Biochemist: The target is a bacterial ester cyclase, and two sequences set the scene.

Target sequence: MTSSHIRAVVESFYADVWNRHDKSKIPALLRDNFTFRGSLGQAKVGHEGFGSYVDFVHSALASYRCDILDLVVEDSKAFARMRFSGIHRGEFFGYQPTSKPVEWLGSALFSFDGEKVADLWVLGDVYGLLQLLEKNAND

Starting binder: SRKLTKKEKRDNEQAIEIMREVKKAFLKMIKKPPGEREKDLKEIQKIIMKIKNSKARVGMLLALHGYENEDLSEEEFVERVENIIKKVKEAN

Predicted complex (target, then binder):
Amino acid sequence: MTSSHIRAVVESFYADVWNRHDKSKIPALLRDNFTFRGSLGQAKVGHEGFGSYVDFVHSALASYRCDILDLVVEDSKAFARMRFSGIHRGEFFGYQPTSKPVEWLGSALFSFDGEKVADLWVLGDVYGLLQLLEKNAND
Amino acid sequence: SRKLTKKEKRDNEQAIEIMREVKKAFLKMIKKPPGEREKDLKEIQKIIMKIKNSKARVGMLLALHGYENEDLSEEEFVERVENIIKKVKEAN
């Protein structure tokens, strides 16, 4: 397994699964018992659990995008500095939709098992996001 | 420190009452198995959103999501709520 392969998998994960909302790519990228911890909800296990989480985020945020700002690969791990953005169209963290743009930063640690992602740990700026949602709701 | 308006004092009193309600609901919820708490957590979030004091509301949401993400234990969540209540009381 090469760093080029790891980089390609991480890029496809965000570009295809998230940004194009193409869940058909999940089996090629993620291990069957893939584990996921995101800043936006409870931990998920497996393709179906993760896919439902992707659907939820898109339901809350129109034009949702995950943008890689930096990507570092070493051995069987990848670390990405991330920007997340979208338009607030559905209930999100208890806030009713405002149709306003939202954006927050985060970091993602990918651990690979062979050629597939086995675990993804995401830590996001939830405080900053909640402050933005609060500001938007009061405007 | 500046003096609070009548509305701010009412909002703070309301926030304290609601945060006590959240604490009570949370303590009842944790008597259930972890896998049976999803509806309770959604209800607690709805109760938090009734808080009119914006800073208290955001702090309570952070605590709730910290618990949901396993960053806060059951005890740490309760302690966080009590600390927010104390801060609001001291400002009022």

Every structure and every effect discussed here is computed, not measured: the effects come from comparing the interface scores that a structure prediction model gives each variant. In the first round, histidine goes in place of the binder's Gln45 on helix 2, and aspartate in place of its Glu68 on helix 3. Describe the predicted binding consequence of this double mutation.

Structural biologist: Decline. The starting design stays as the incumbent. Gln45 lies against the target's Phe93 and Gly94, and His45 keeps both contacts while adding a hydrogen bond to the backbone of Phe93. At position 68, Glu68 just reaches the target's Gln42, whereas Asp68 has no lasting contact, probably because its side chain is shorter. The two mutations came together, so the loss can't be pinned on either.

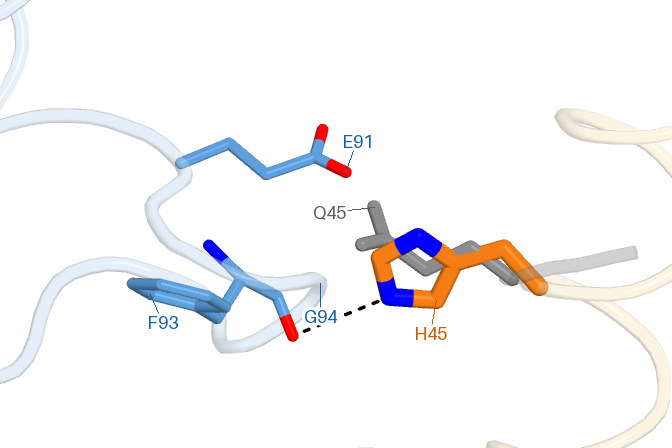
Histidine in place of Gln45, with the old side chain in gray, the new one in orange, and the target's Glu91, Phe93 and Gly94 in blue. Each close-up shows one of several predicted models, with close polar atoms joined by dashes; the discussion ignores those that don't recur across predictions.

Biochemist: Next, asparagine in place of Ser54, at the binder's helix 3. What's that likely to do to binding?

Structural biologist: Likely diminish it, and by a lot, according to the prediction. The incumbent stays. Ser54 makes a hydrogen bond to the target's Glu134. Asn54 keeps that bond and also rests against Glu134, so on paper nothing is lost. The contacts don't explain the drop. One possible reason is that the bulkier side chain fits poorly here.

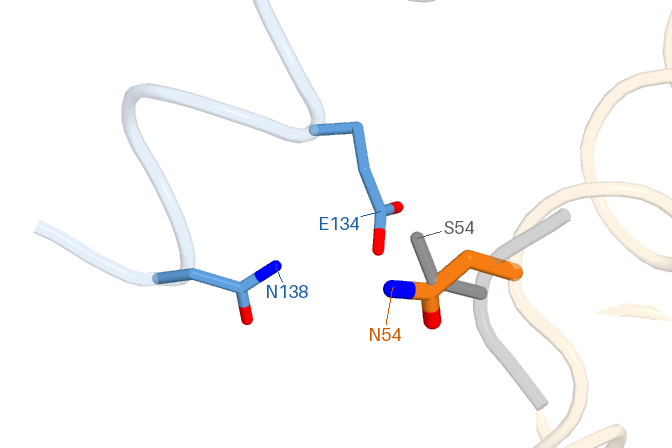
Asparagine in place of Ser54, shown with the target's Glu134 and Asn138.

Biochemist: This round pairs glycine in place of Val58, on helix 3, with isoleucine in place of Asp71, in a loop of the binder. Is binding to the target predicted to be enhanced?

Structural biologist: No, it is strongly diminished in the prediction, and the incumbent is kept. Val58 sits against the target's Glu134, and Asp71 forms a salt bridge with the target's Arg37. The variant has no reliably predicted placement, so its new contacts can't be read. Glycine has no side chain to fill Val58's place, and isoleucine has no charge to offer Arg37. Either loss could matter, and this round doesn't separate them.

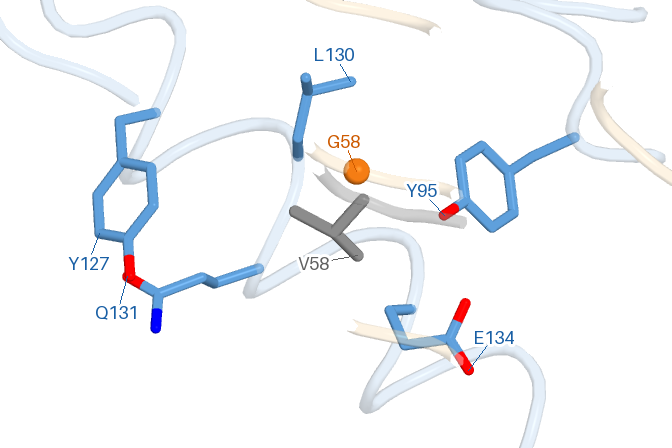
Glycine in place of Val58, shown with the target's Tyr95, Tyr127, Leu130, Gln131 and Glu134.

Biochemist: Now glutamate in place of Met49, on helix 2, together with phenylalanine in place of Arg57, on helix 3. Which better describes the variant: a stronger predicted binder than the incumbent, or a weaker one?

Structural biologist: A weaker one, by a wide margin in the prediction, so the incumbent holds. Met49 lies against the target's Gly94 and Tyr95, while Arg57 forms a salt bridge with the target's Glu134. Again the variant's pose is too uncertain to read. Phenylalanine carries no charge, so it can't replace that salt bridge, and glutamate puts a charge where a greasy side chain had been. Which one does the damage stays open.

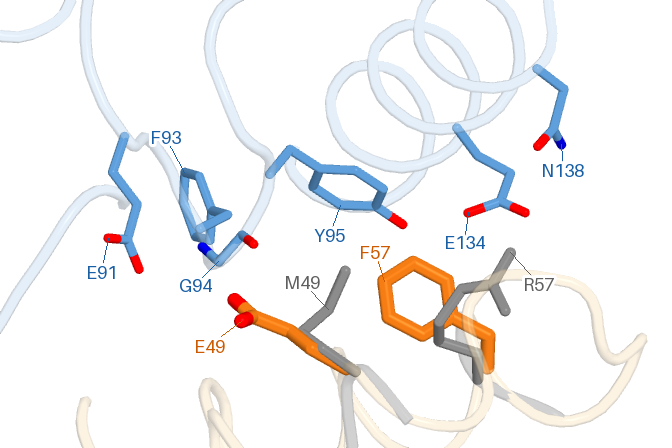
Phenylalanine in place of Arg57 and glutamate in place of Met49, laid onto the earlier design's pose, with the target's Glu91, Phe93, Gly94, Tyr95, Glu134 and Asn138.

Biochemist: Position 49 again, this time alone: serine in place of Met49. Does it compromise predicted binding relative to the incumbent?

Structural biologist: Yes, the prediction has it compromised, though not as drastically as in the previous round. The incumbent remains. Met49 covers the target's Gly94 and Tyr95, but Ser49 only grazes Gly94 and loses Tyr95. The likely reason is size: serine is too short and too polar to replace methionine's greasy surface. As a single mutation, this one does isolate the position.

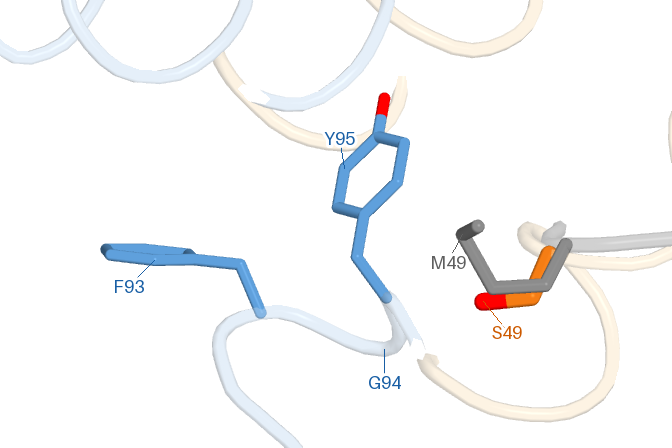
Serine in place of Met49, shown with the target's Phe93, Gly94 and Tyr95.

Biochemist: Aspartate in place of Asn69, near the end of helix 3. Describe the predicted binding consequence.

Structural biologist: Decline. The incumbent stays. Asn69 lightly touches a stretch of the target's surface: Arg37, Gly38, Ser39, Gly41 and Gln42. Asp69 still brushes Gly38, Ser39 and Gly41, picks up Leu40, and loses Arg37 and Gln42. A negative charge might be expected to welcome Arg37, yet no salt bridge appears. These are all faint contacts, and they don't really account for the result.

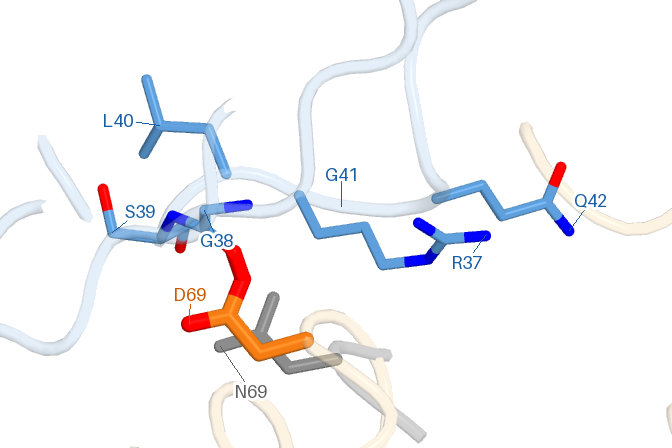
Aspartate in place of Asn69, shown with the target's Arg37, Gly38, Ser39, Leu40, Gly41 and Gln42.

Biochemist: Two hydrophobic swaps at once: isoleucine in place of Met49 and alanine in place of Val58. What are they likely to do to binding?

Structural biologist: Likely diminish it, with a large predicted loss. The incumbent is unchanged. Met49 starts out against the target's Gly94 and Tyr95, and Val58 against its Glu134. The variant's pose can't be trusted, so there are no new contacts to compare. Alanine is smaller than valine and probably covers less of the target, but the pair leaves each mutation's share unknown.

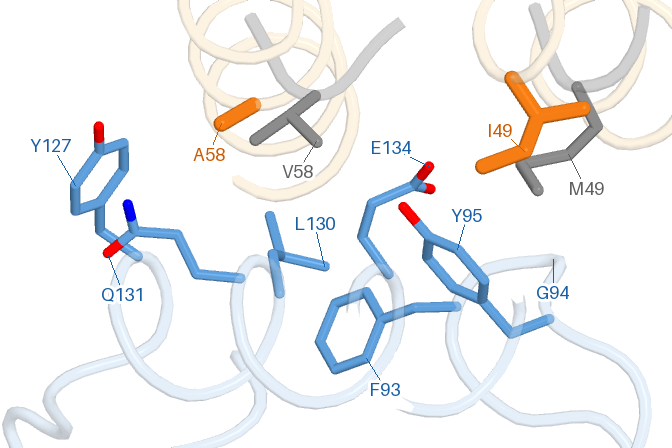
Isoleucine in place of Met49 and alanine in place of Val58, shown with the target's Phe93, Gly94, Tyr95, Tyr127, Leu130, Gln131 and Glu134.

Biochemist: Leucine in place of Met49, with nothing else altered. Is binding to the target predicted to be enhanced?

Structural biologist: No, the prediction is that it is diminished, and the incumbent stays. This one is instructive because Leu49 still covers Gly94 and Tyr95, just as Met49 does, and the binder's Val58 even gains contact with the target's Tyr127. The contact list gives no reason for the loss. It does show that a hydrophobic side chain of similar size isn't automatically an equal substitute.

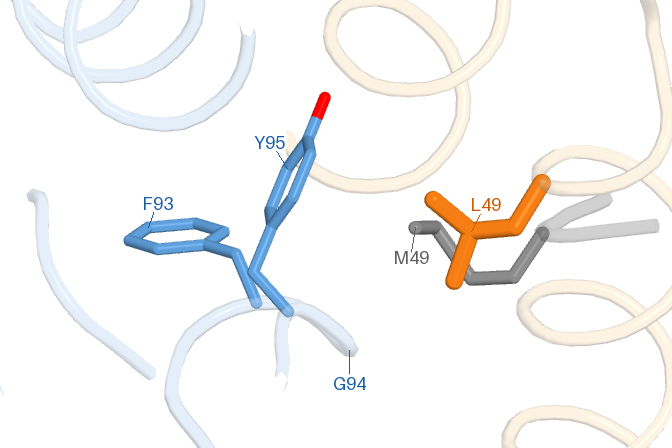
Leucine in place of Met49, shown with the target's Phe93, Gly94 and Tyr95.

Biochemist: Valine in place of Ile18, on helix 1, with glutamine in place of Glu68, on helix 3. Which better describes the variant: a stronger predicted binder than the incumbent, or a weaker one?

Structural biologist: A stronger one, by prediction, and it becomes the new incumbent. Neither Ile18 nor Val18 has a lasting contact with the target. Gln68 grazes the target's Gln42 much as Glu68 did, but without the negative charge. The contacts hardly change, so they don't explain the gain, and the credit can't be divided between the two mutations.

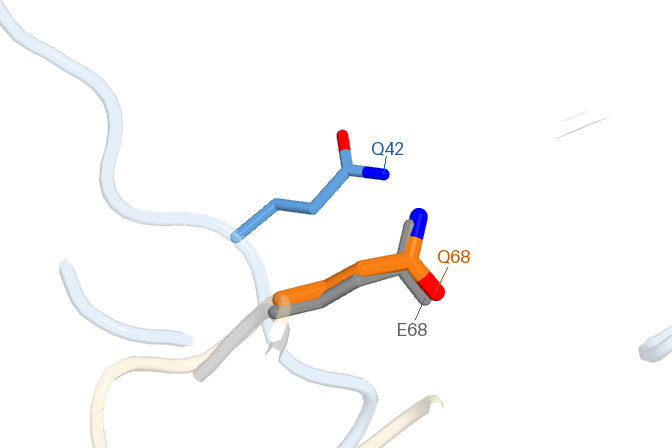
Glutamine in place of Glu68, shown with the target's Gln42.

Biochemist: On that new incumbent, leucine goes in place of both His65 and Asn69, on helix 3. Does this compromise predicted binding?

Structural biologist: Yes, severely, according to the prediction, and the incumbent stands. His65 now sits against the target's Leu40, Phe93 and Val126, and Asn69 against its Arg37. Leu65 keeps Phe93 and Val126 but loses Leu40. Leu69 keeps Arg37 and adds Gly41. Elsewhere, the binder's Gln45 loses Gly94. Both mutations swap a polar side chain for a greasy one, which may suit this edge of the site badly, but their effects aren't separated.

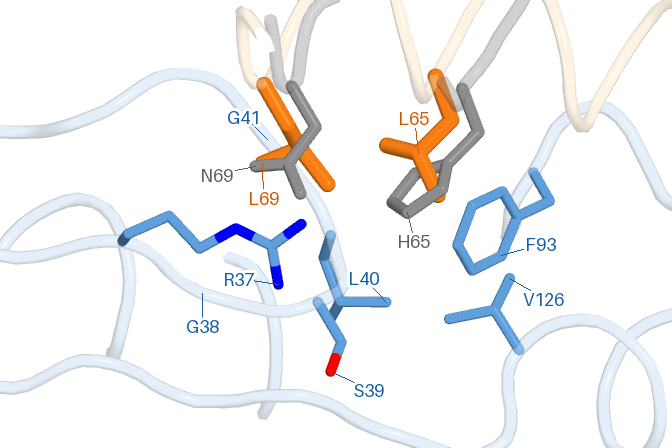
Leucine in place of His65 and of Asn69, shown with the target's Arg37, Gly38, Ser39, Leu40, Gly41, Phe93 and Val126.

Biochemist: Valine in place of Leu61, on helix 3, and glycine in place of Asn83, on helix 4. Describe the predicted binding consequence.

Structural biologist: Improvement. This variant is the new incumbent. Leu61 rests on the target's Tyr95, whereas Val61 settles against Phe93 and Leu130 instead. Position 83 has no lasting contact with the target before or after. The smaller side chain at 61 may fit better between its neighbors, but the change at 83 came with it, so that credit is provisional.

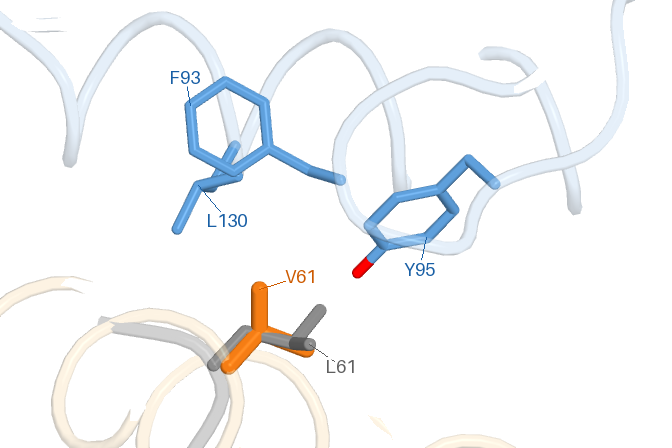
Valine in place of Leu61, shown with the target's Phe93, Tyr95 and Leu130.

Biochemist: Alanine in place of Lys39, at helix 2. What's that likely to do to binding?

Structural biologist: Likely nothing: the prediction puts it about level with the incumbent, which is kept. Neither Lys39 nor Ala39 has a steady contact with the target. The result fits a position that lies outside the interface, where even losing a charge makes little difference.

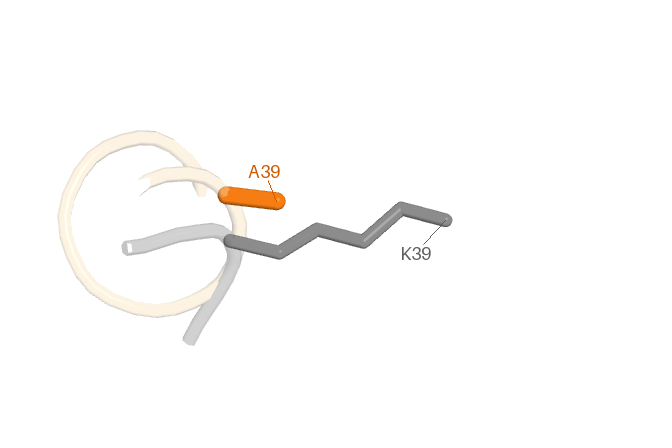
Alanine in place of Lys39, with no target residue close enough to be drawn.

Biochemist: Lysine in place of Arg57, on helix 3. Is binding to the target predicted to be enhanced?

Structural biologist: Yes, the prediction has it enhanced, and the lysine variant takes over as incumbent. Arg57 makes a salt bridge with the target's Glu134. Lys57 keeps it and also lies against Glu134 and Tyr95. Nearby, Ser54 gains a hydrogen bond to the target's Asn138, and Val58 gains contact with Leu130. The positive charge is preserved, and the different side chain seems to let its neighbors engage more fully. This is a single mutation, so the gain belongs to it.

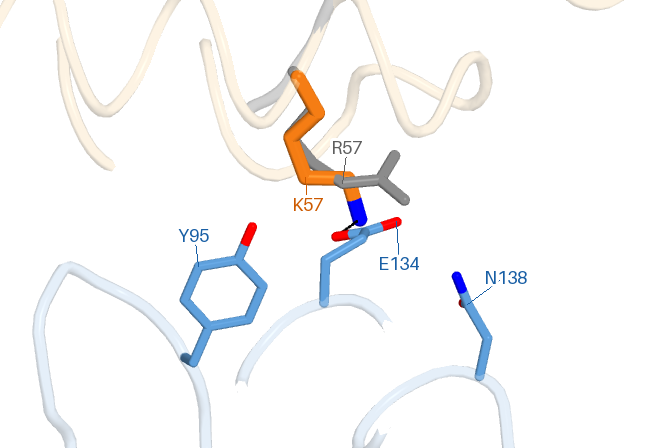
Lysine in place of Arg57, shown with the target's Tyr95, Glu134 and Asn138.

Biochemist: Arginine in place of Ser54 and phenylalanine in place of His65, both on helix 3. Which better describes the variant: a stronger predicted binder than the incumbent, or a weaker one?

Structural biologist: A weaker one, and far weaker in the prediction. The incumbent stays. Ser54 has hydrogen bonds to the target's Glu134 and Asn138; Arg54 touches both but bonds to neither. His65 has a hydrogen bond to the backbone of the target's Ser39. Phe65 loses it, as its side chain can't form one, though it keeps Leu40, Phe93 and Val126 and adds Gly41. The disturbance spreads: Lys57 leaves Tyr95, and Asn69 gives up a hydrogen bond to the backbone of Gly38 while touching Gly41. The two mutations can't be told apart here.

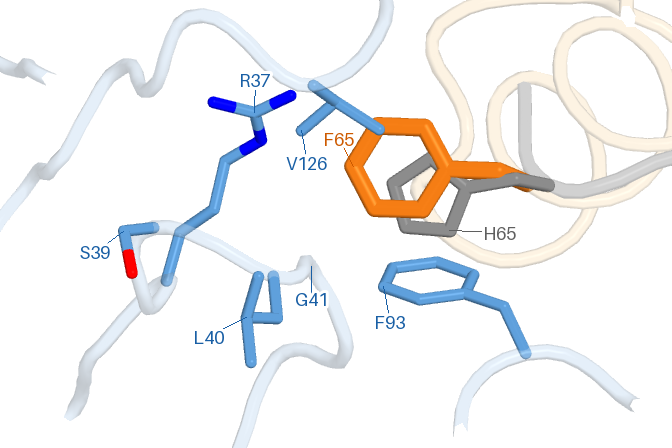
Phenylalanine in place of His65, shown with the target's Arg37, Ser39, Leu40, Gly41, Phe93 and Val126.

Biochemist: Histidine in place of Ser54, on its own. Does it compromise predicted binding relative to the incumbent?

Structural biologist: Yes, it's predicted to, and the incumbent remains. His54 keeps the hydrogen bond to Glu134 and lies against both Glu134 and Asn138, but it loses the hydrogen bond to Asn138. Farther along, His65 and Asn69 shift their hydrogen bonds from the backbones of Ser39 and Gly38 to that of Leu40, and Asn69 also meets Gly41. Histidine's bulk may be what upsets the arrangement.

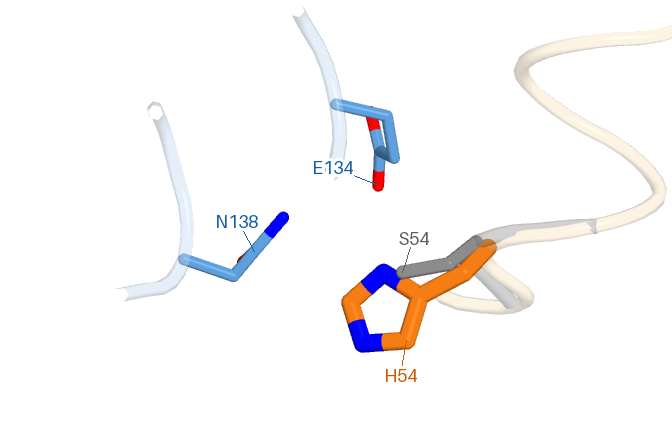
Histidine in place of Ser54, shown with the target's Glu134 and Asn138.

Biochemist: Arginine in place of Met49, on helix 2, plus isoleucine in place of Val61, on helix 3. Describe the predicted binding consequence.

Structural biologist: Decline, and a large one. The incumbent holds. Arg49 gains a hydrogen bond to the backbone of Gly94 but loses Met49's contact with Tyr95. Ile61 trades Phe93 for Tyr95 and keeps Leu130. Gln45 also loses Gly94, and the hydrogen bonds from His65 to Ser39 and from Asn69 to Gly38 disappear. A charged side chain probably makes a poor stand-in for methionine, but the share due to Ile61 is unknown.

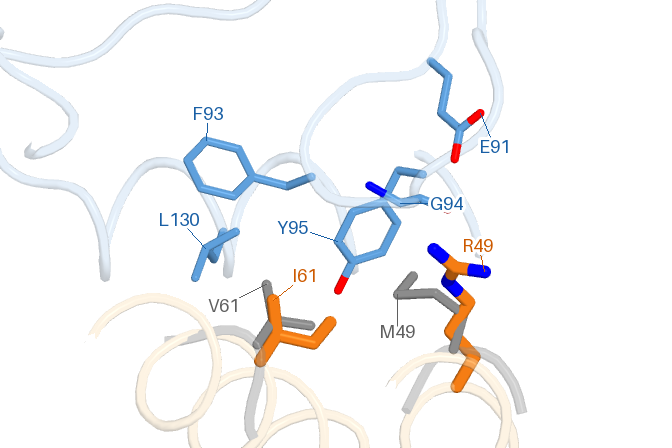
Arginine in place of Met49 and isoleucine in place of Val61, shown with the target's Glu91, Phe93, Gly94, Tyr95 and Leu130.

Biochemist: Isoleucine in place of His65 and glutamate in place of Asn69. What are they likely to do to binding?

Structural biologist: Likely diminish it, again by a large predicted margin, so the incumbent stays. Ile65 loses the hydrogen bond to Ser39 and the contacts with Leu40 and Val126, keeping Phe93 and gaining Leu130. Glu69 swaps the hydrogen bond at Gly38 for one to the backbone of Gln42, and touches Gly41. Val61 also loses Phe93. Isoleucine can't supply histidine's side-chain hydrogen bond, which may be part of the cost, but glutamate's contribution isn't isolated.

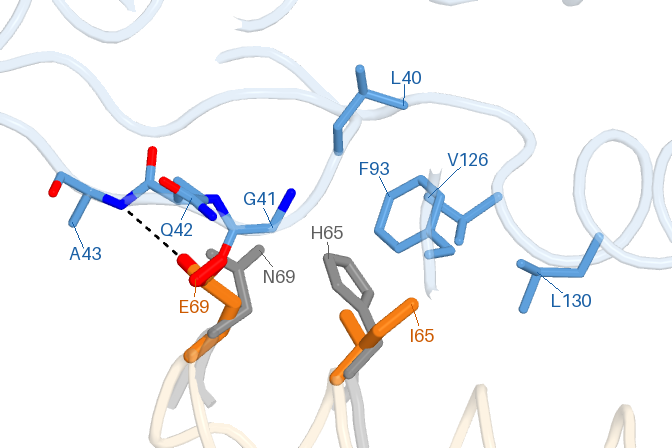
Isoleucine in place of His65 and glutamate in place of Asn69, shown with the target's Leu40, Gly41, Gln42, Ala43, Phe93, Val126 and Leu130.

Biochemist: Threonine in place of Ser54, which keeps the hydroxyl and adds a methyl. Is binding to the target predicted to be enhanced?

Structural biologist: No, it is predicted to be much diminished, and the incumbent is kept. Thr54 still lies against Glu134, but the hydrogen bonds to Glu134 and Asn138 are both gone. Lys57 also loses Tyr95, while Asn69 gains Gly41. Since the hydroxyl is still there, the extra methyl is the likely culprit, perhaps by crowding a tight spot.

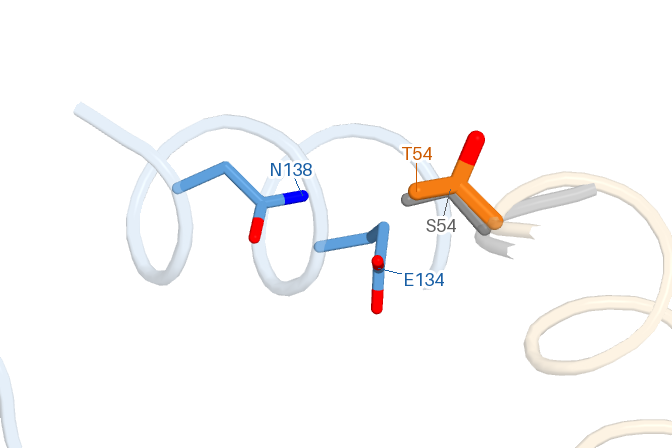
Threonine in place of Ser54, shown with the target's Glu134 and Asn138.

Biochemist: Glutamate in place of Gln45, on helix 2, with isoleucine in place of Leu62, on helix 3. Which better describes the variant: a stronger predicted binder than the incumbent, or a weaker one?

Structural biologist: A weaker one, by a wide predicted margin; the incumbent is retained. Glu45 still touches Gly94 but brings its negative charge close to the target's Glu91, and like charges repel. Leu62 reaches Val126, Tyr127 and Leu130, and Ile62 loses Val126. Val61 also drops Phe93, and Asn69 trades its hydrogen bond at Gly38 for contact with Gly41. Both mutations have a plausible cost, and neither is isolated.

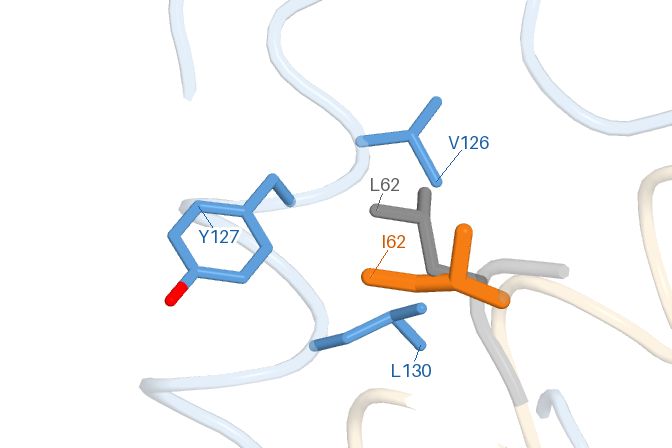
Isoleucine in place of Leu62, shown with the target's Val126, Tyr127 and Leu130.

Biochemist: So which design stands as the overall best, and how does it differ from the start?

Structural biologist: It is the variant that took over with lysine at position 57. It carries five changes: Val18, Lys57, Val61, Gln68 and Gly83. It is predicted to bind far better than the starting design, with a confidently modelled interface.

Best design: SRKLTKKEKRDNEQAIEVMREVKKAFLKMIKKPPGEREKDLKEIQKIIMKIKNSKAKVGMVLALHGYQNEDLSEEEFVERVEGIIKKVKEAN

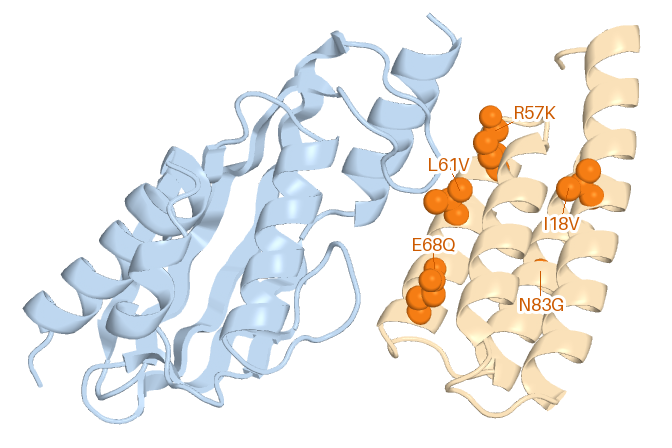
The whole final complex, with the target in pale blue, the binder in pale orange, and the side chains that differ from the start as orange spheres.

Biochemist: What, then, does this target want from a binder?

Structural biologist: The predictions favor a mostly hydrophobic center ringed by specific polar contacts. In the center, Met49 covers the target's Gly94 and Tyr95. Serine and leucine each do worse there alone, and glutamate, isoleucine and arginine all appear in failed pairs. Val58, Val61 and Leu62 line the surface formed by Phe93, Tyr127 and Leu130. The evidence for those three is softer, because every change there came with another.

At one edge, the target's Glu134 favors a positive charge, and Lys57 is predicted to serve better than arginine. Beside it, position 54 favors a small serine that can bond to Glu134 and Asn138; asparagine, histidine and threonine each lose ground alone.

At the other edge, His65 and Asn69 reach the backbones of Ser39 and Gly38, and Asp71 pairs with Arg37. Aspartate at 69 is worse by itself. Greasy replacements at 65, 69 and 71 occur only in losing pairs, so avoiding them is sensible but not proven. Gln45 seems best left uncharged, given Glu91 nearby, with the same caveat.

Position 39 looks free to vary. The changes at 18, 68 and 83 came along with predicted gains, but how much each contributes remains open.